# Shaping a minibinder against a phenylalanine--tRNA ligase subunit

A histidine on a loop, able both to hydrogen-bond and to offer a flat ring for packing, marks this site on the phenylalanine--tRNA ligase beta subunit from Bacteroidota. The binder is a 66-residue helical miniprotein. Plausible as they may look, all structures and binding effects here are computed, not measured.

Target sequence: MKVSYKWLKDYVDFDLTPQETADALTSTGLEVDSLEEVQSIKGGLQGLFVGKVLTCENHPNSDHLHITTVDLGKGEPQQIVCGAPNVAAGQKVIVADLGCVLYDGEESFTIKKGRLRGVDSFGMICAEDEIGVGTSHDGIIVLPEDAVVGTPAAEYYHLESDWDYRNRYYR

Starting binder: MSEAEEEFKQGLRQYGITPEDFKELLENGDEFLKDLLKTYLEDEDNSMSADDFYQEAREILDRLKQ

Backbone model:
């Protein structure tokens, strides 16, 4: 079994009230934190980079997915499967590279090679709410054209944490 | 968190399914979607990926136009 029974058992055969469901989700870490915590960037945006979508084609086996190639400024472009409605070639985007840790409330998960409808994906193109720079989930982040490919997201967003403030010009 | 849980959560996000969307789909009593999830969880041969679940969940969300 690929998925933990504990995490999902409460959803499969239950008549929980909304309150009981929220309590169960809180105990498993599936619940989204408050809006104030969305502005707190857990993980410091490590493993996230500015990329450019070089190609974007419809997935042959899904009306909701696109197969992209994305330049991260690190050699060969990476193939990334993306289900966002606004993805298109030419966009500057934020990419979670393999090994990037993203946070979902109190829990985290590591971006790994995926396979979606039979097509391999080597990273994830991110929305604002997925990396904590905003609350939008309408689509992926699209950056201005002057964003520099390969820029670490922590540098691009100029994190407002005390640590970023101290490191800016003192070393 | 198990590797299987991480993979499932990543797939949800790559299909544009937020944790809030997932919670709402299951709380609103969509029995077909719940049956897909149960079938996936009970697949001891690992012959089914979560792709069918993700696709169906995405299609339901698109019809609801959240």
């Amino acid at each position: 079994m690929k998925v933990s029974y504990k995490w999902l058992k409460d959803y499969v055969d239950f008549d929980l009230t909304p309150q009981e469901t929220a309590d169960a989700l809180t105990s498993t870490g599936l619940e989204v934190d408050s809006l104030e915590e969305v502005q707190s960037i857990k993980g410091g945006l490590q493993g996230l980079f500015v990329g450019k979508v070089l190609t974007c084609e419809n997935h042959p086996n899904s009306d909701h997915l696109h197969i992209t190639t994305v330049d991260l400024g690190k050699g060969e472009p990476q193939q990334i499967v993306c289900g966002a409605p606004n993805v298109a070639a030419g966009q500057k985007v934020i990419v979670a590279d393999l090994g990037c840790v993203l946070y979902d409330g109190e829990e985290s998960f590591t971006i790994k090679k995926g396979r979606l409808r039979g097509v391999d994906s080597f990273g994830m193109i991110c929305a604002e709410d997925e990396i904590g720079v905003g609350t939008s989930h309408d689509g992926i982040i699209v950056l201005p054209e002057d964003a520099v490919v390969g820029t670490p997201a922590a540098e691009y967003y100029h994190l407002e944490s005390d640590w970023d403030y101290r490191n800016r010009y003192y070393r | 968190m198990s590797e299987a849980e991480e993979e499932f959560k990543q797939g949800l996000r790559q299909y544009g399914i937020t944790p809030e969307d997932f919670k709402e789909l299951l709380e609103n009593g969509d029995e077909f979607l719940k049956d897909l999830l149960k079938t996936y969880l009970e697949d001891e041969d690992n012959s089914m990926s979560a792709d069918d679940f993700y696709q169906e969940a995405r299609e339901i969300l698109d019809r609801l136009k959240q």

Each mutant carries substitutions in the binder and is compared with the parent sequence, the best design up to that point.

## 1. p.Glu5Asn and p.Glu6Met

In binder helix 1, Glu5 rests on target Trp7. Glu6 touches target Phe109, hydrogen-bonds to the Thr110 backbone and forms a salt bridge with Lys112. Predicted affinity class for this pair: compromised. No reliable complex emerges. Losing the salt bridge may matter, but either substitution could be responsible.

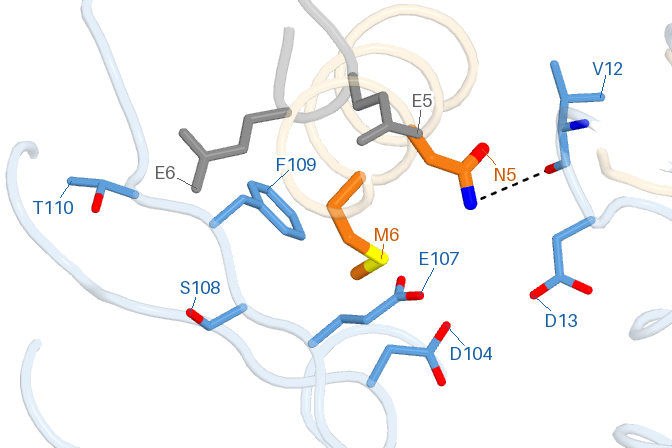
p.Glu5Asn and p.Glu6Met near target Glu107, Phe109 and Thr110, with old side chains gray, new ones orange and target residues blue. Only one of the repeated predictions is pictured each time, with dashes for its possible hydrogen bonds; the text counts only contacts that most of the models share.

## 2. p.Gln10Arg and p.Gln55Glu

Gln10, in helix 1, contacts target Phe109, Ile111 and the Lys112 backbone. Gln55, in helix 4, hydrogen-bonds to target Ser62 and His64, the loop histidine. Together, the substitutions have a roughly neutral influence on predicted binding, and the parent stays. Glu55 gains a salt bridge with target Arg117, while Arg10 brings positive charge close to target Lys112 and binder Gln14 loses hydrogen bonds. Gains and losses may cancel.

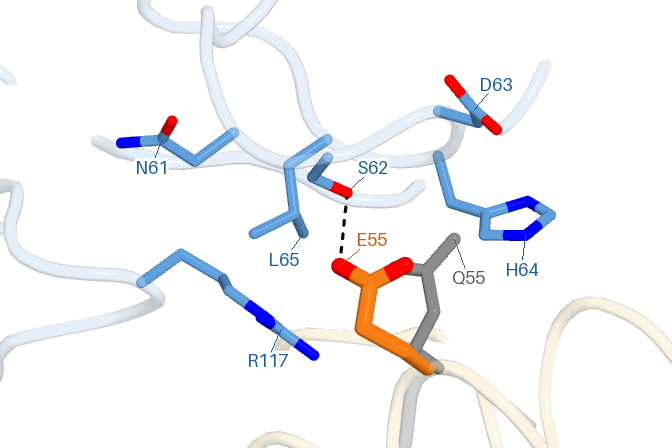
p.Gln55Glu beside target Ser62, His64 and Arg117.

## 3. p.Glu6Lys

This substitution reverses the charge of the binder residue paired with target Lys112. In this mutant, the binder's predicted hold is far weaker, with no dependable binding mode. Repulsion probably replaces attraction, and both mutants lacking Glu6 fit a preference for an acid here.

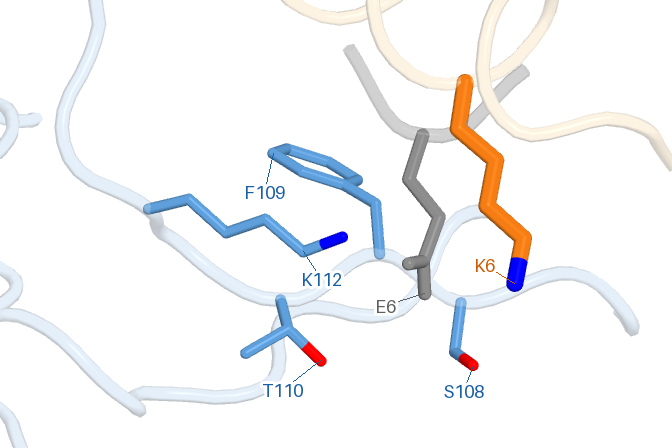
p.Glu6Lys near target Phe109, Thr110 and Lys112.

## 4. p.Gln55Arg and p.Arg58Trp

Both helix 4 residues meet target His64, Gln55 by a hydrogen bond and Arg58 by packing. Predicted affinity class: severely compromised. The binder cannot be placed with confidence. Arg55 might repel target Arg117, or the bulky tryptophan might crowd the histidine loop.

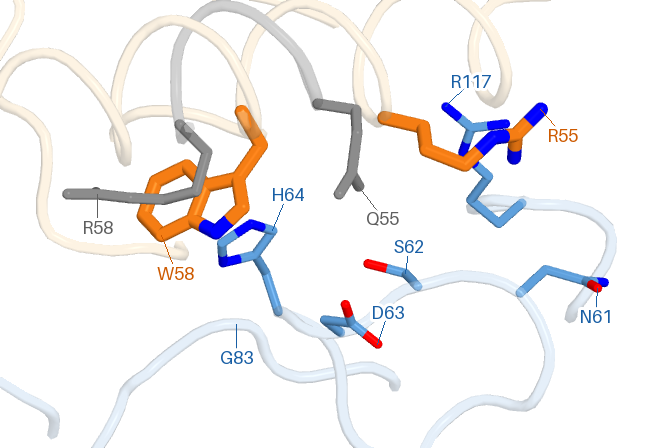
p.Gln55Arg and p.Arg58Trp, overlaid on the parent's pose, near target Ser62, His64 and Arg117.

## 5. p.Gln14His and p.Asp62Glu

Gln14, late in helix 1, lies against target Leu116 and Met124 and hydrogen-bonds to Ser121 and the backbones of Val81, Gly83 and Gly123. Asp62, in helix 4, hydrogen-bonds to target His64. These substitutions favor binding in the prediction, and the mutant becomes the parent.

His14 keeps the packing and the Val81 and Gly83 bonds, and Glu62 still reaches His64. Binder Gln10 now touches target Met124, and binder Arg58 bonds to the Gly83 backbone, although salt bridges from binder Glu3 and Arg13 disappear. A better fit may outweigh the lost polar contacts, but neither substitution can be credited alone.

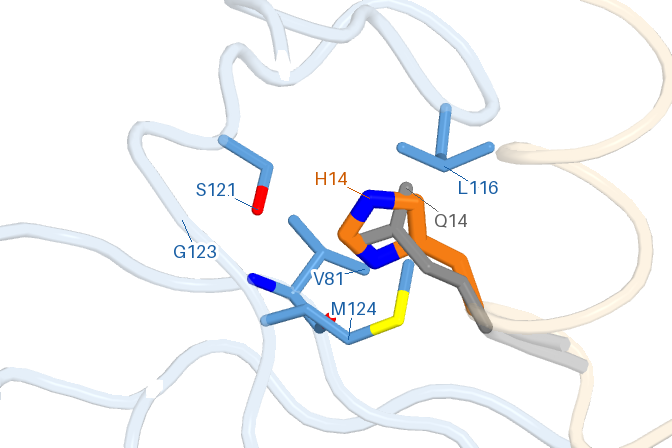
p.Gln14His among target Val81, Leu116, Ser121 and Met124.

## 6. p.Gly16His

Gly16, in the loop after helix 1, makes no lasting contact with the target. In the p.Gly16His mutant, the modelled hold is stronger, and the substitution is carried forward. The binder shifts as His16 settles against target Gly83, Ala84, Pro85, His137 and Gly139, hydrogen-bonding to both the side chain and backbone of His137. The polar ring probably fills space that glycine leaves empty.

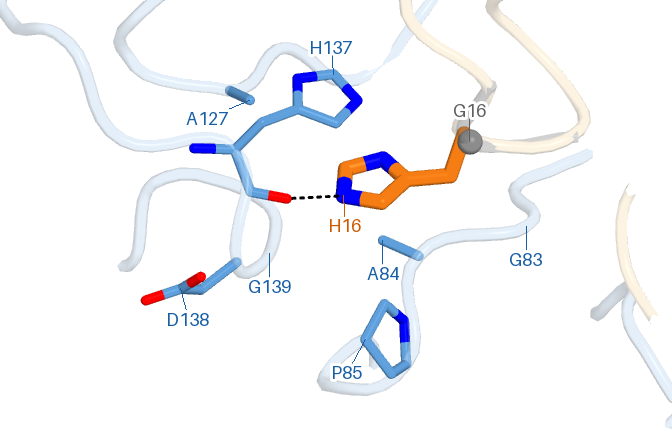
p.Gly16His beside target Ala84, Pro85, His137 and Gly139.

## 7. p.Arg13Lys and p.Gln55Glu

Arg13, in helix 1, lies on target Phe109 and Met124 and pairs with Glu130. Gln55 still engages target Ser62 and His64. Predicted affinity class: improved. Both substitutions join the parent.

Lys13 keeps the packing without the salt bridge. Glu55 keeps the Ser62 bond and trades His64 for contact with Arg117, whose positive charge may suit an acid. However, p.Gln55Glu also appears in the neutral mutant 2, so the source of the gain remains uncertain.

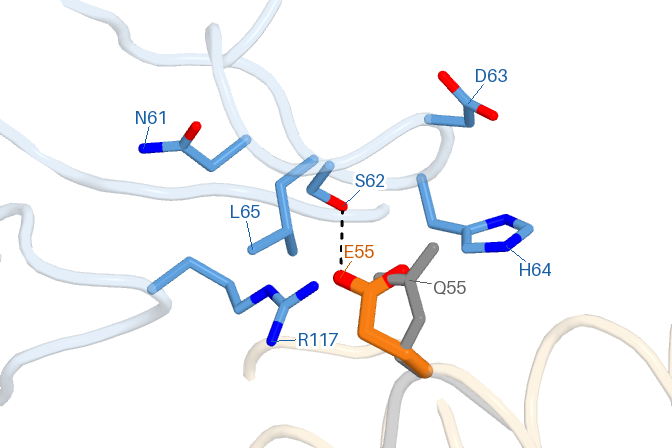
p.Gln55Glu near target Ser62, His64 and Arg117, with the old binder overlaid on the new pose.

## 8. p.Leu26Trp

Leu26, in helix 2, leans on target Tyr11. The substitution has little influence on predicted binding and is not kept. Trp26 finds no stable partner, while binder Lys9 picks up target Tyr11 and switches its salt bridge from Glu107 to Asp104. This edge of the interface seems adaptable.

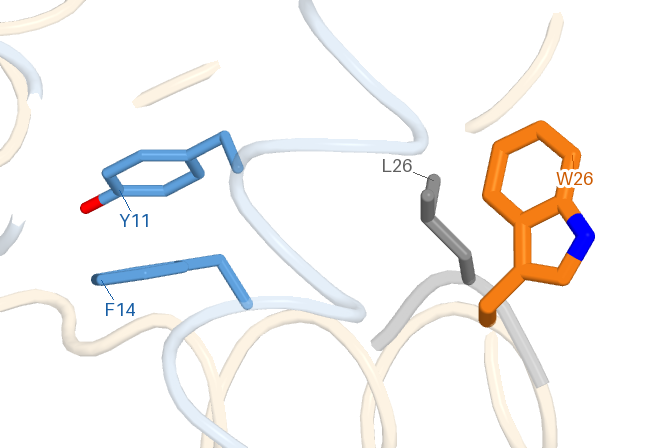
p.Leu26Trp near target Tyr11 and Phe14.

## 9. p.Ser2Ala and p.Glu55Arg

Ser2, at the binder's N terminus, hydrogen-bonds to the target Lys2 backbone, and Glu55 contacts target Ser62 and Arg117. The mutant's predicted hold is much weaker, and no convincing complex forms. As in mutant 4, an arginine at position 55 could repel Arg117, though a second substitution again clouds the inference.

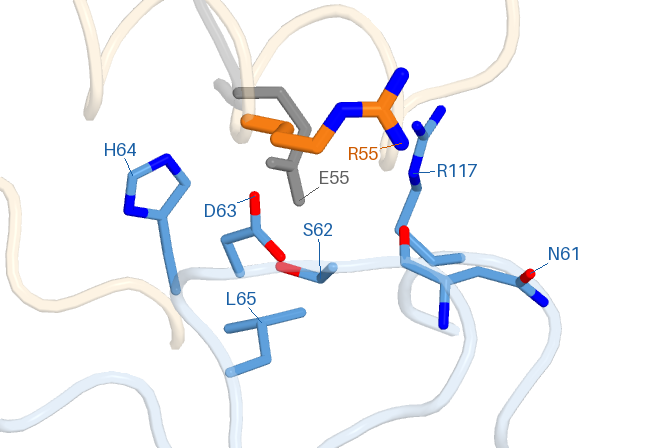
p.Glu55Arg, overlaid on the parent's pose, near target Ser62 and Arg117.

## 10. p.Thr18Ser and p.Thr39Val

Loop residue Thr18 touches target His137, whereas Thr39, in helix 3, has no persistent target contact. Predicted affinity class: essentially unaltered, so the parent stands. Ser18 still meets His137 and Val39 remains unengaged, suggesting that the methyl group of Thr18 adds little.

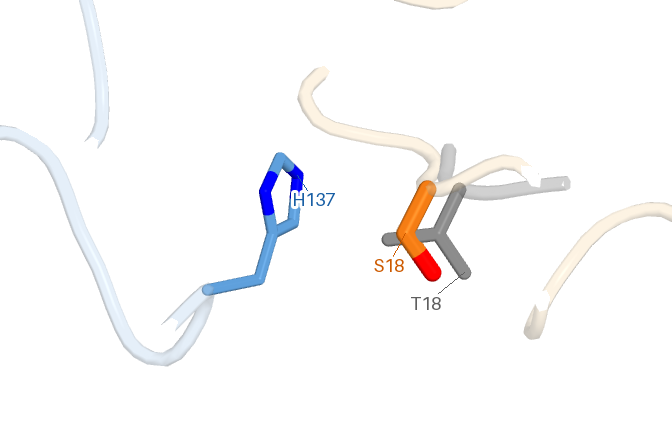
p.Thr18Ser beside target His137.

## 11. p.Ile60Arg

Ile60, in helix 4, makes no regular contact with the target. The substitution is about neutral for computed binding and is set aside. Arg60 also finds no partner, which probably explains why its charge matters so little.

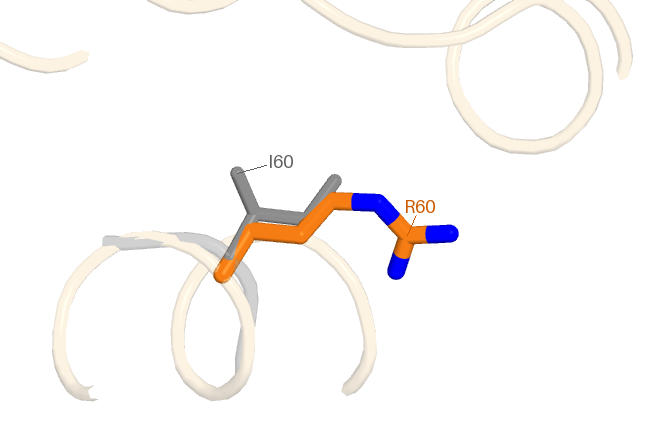
p.Ile60Arg, with no target residue near enough to draw.

## 12. p.Tyr15His and p.Glu55Ala

Tyr15, at the end of helix 1, nestles against target His64, Leu65 and Leu116, while Glu55 meets target Ser62 and Arg117. The predicted hold is far weaker, leaving no trustworthy binding mode. Reduced hydrophobic packing, the lost Ser62 bond or both could be the cause.

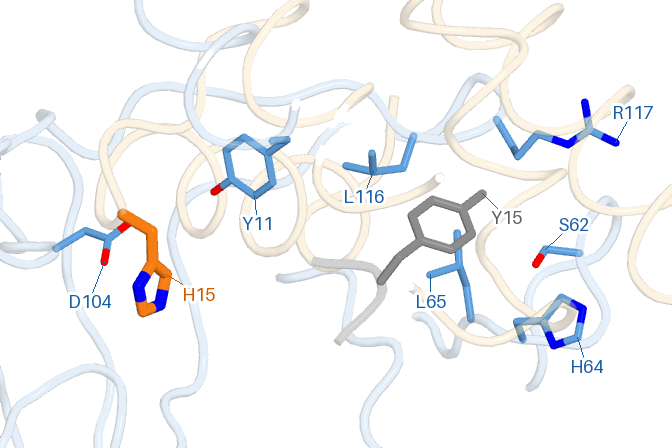
p.Tyr15His, overlaid on the parent's pose, near target His64, Leu65 and Leu116.

## 13. p.Thr18Ser and p.Asn46Lys

Thr18 rests on target His137, and Asn46, in the loop after helix 3, hydrogen-bonds to target Lys2. Predicted affinity class: about the same, and the parent is retained. Ser18 again preserves its contact, while Lys46 lets go of the target. The Asn46 bond therefore looks dispensable.

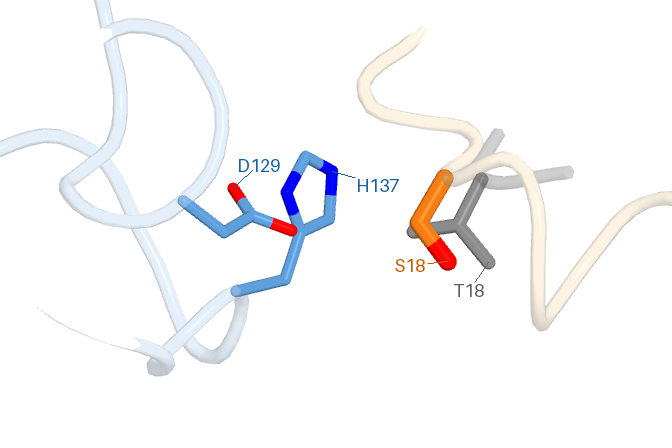
p.Thr18Ser near target Asp129 and His137.

## 14. p.Tyr15His

Here only Tyr15, the partner of target His64, Leu65 and Leu116, is replaced. The substitution strongly disfavors predicted binding, and again no credible complex appears. It could thus account for mutant 12 by itself, leaving the effect of p.Glu55Ala unknown. Histidine is probably too small and polar to cover the two leucines.

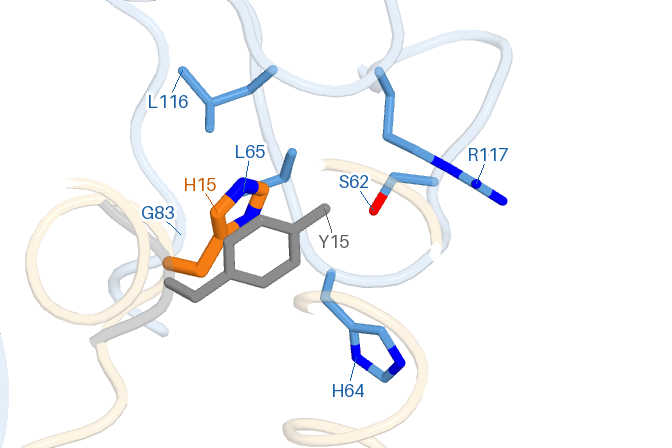
p.Tyr15His alone, overlaid on the parent's pose, beside target His64, Leu65 and Leu116.

## 15. p.Lys13Tyr

Lys13 lies across target Phe109 and Met124. In this mutant, the modelled hold is largely unchanged, and lysine stays. Tyr13 additionally reaches target Leu102 and Glu130, but binder Gln10 loses Met124 and binder His14 loses its bond to Val81. The ring may gain contacts at its neighbors' expense.

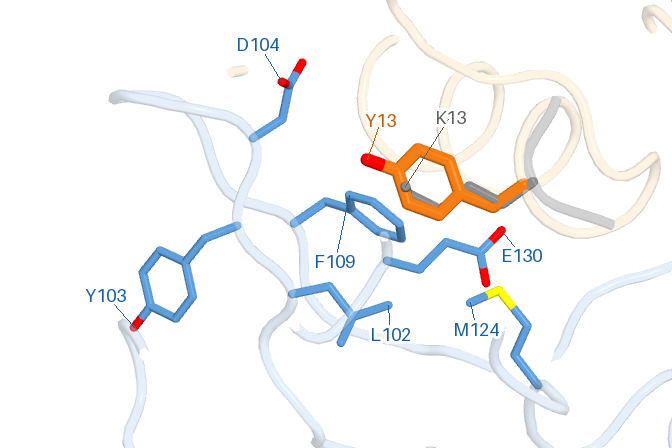
p.Lys13Tyr among target Leu102, Phe109, Met124 and Glu130.

## 16. p.Phe8Leu and p.Glu31Asp

Phe8, in helix 1, touches target Trp7, while Glu31, in helix 3, has no settled target partner. Predicted affinity class: effectively unaltered, and neither substitution is kept. Neither new residue engages the target consistently, so the aromatic contact from Phe8 seems to contribute little.

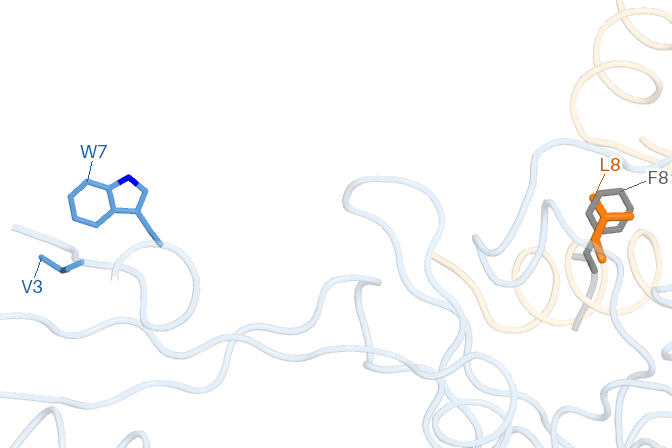
p.Phe8Leu near target Val3 and Trp7.

## The resulting design and what the target favors

Mutant 7 is the best overall, carrying p.Arg13Lys, p.Gln14His, p.Gly16His, p.Gln55Glu and p.Asp62Glu. Its interface is modelled with confidence, and its predicted binding is far better than that of the starting binder.

Final binder: MSEAEEEFKQGLKHYHITPEDFKELLENGDEFLKDLLKTYLEDEDNSMSADDFYEEAREILERLKQ

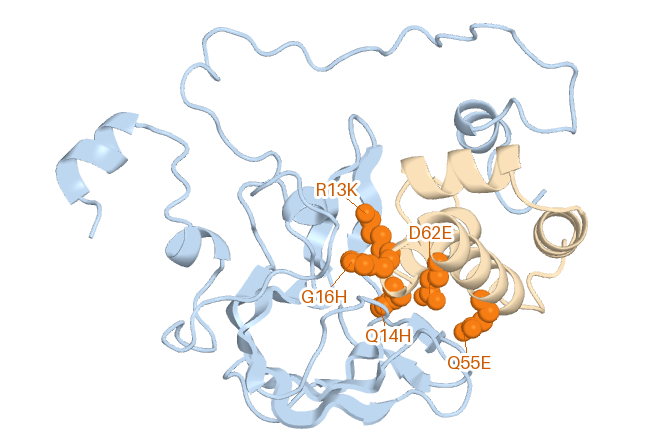
The final complex, with the target pale blue, the binder pale orange and side chains that differ from the start as orange spheres.

The predictions favor an interface built around the end of binder helix 1. Position 15 wants a large aromatic side chain, such as tyrosine, against target Leu65 and Leu116, and position 16 benefits from a histidine between target Pro85 and His137. His14 suits the surface by target Val81 and Met124, although its gain is shared with Glu62. Position 13 accepts lysine or tyrosine over target Phe109.

Around this core, the predictions favor Glu6 opposite target Lys112 and, less certainly, Glu55 beside target Ser62 and Arg117, with Arg58 and Glu62 meeting target His64. Binder positions 8, 18, 26, 31, 39, 46 and 60 tolerate the substitutions tried but show no gain. Avoid histidine at position 15, a positive charge at position 6 and probably arginine at position 55.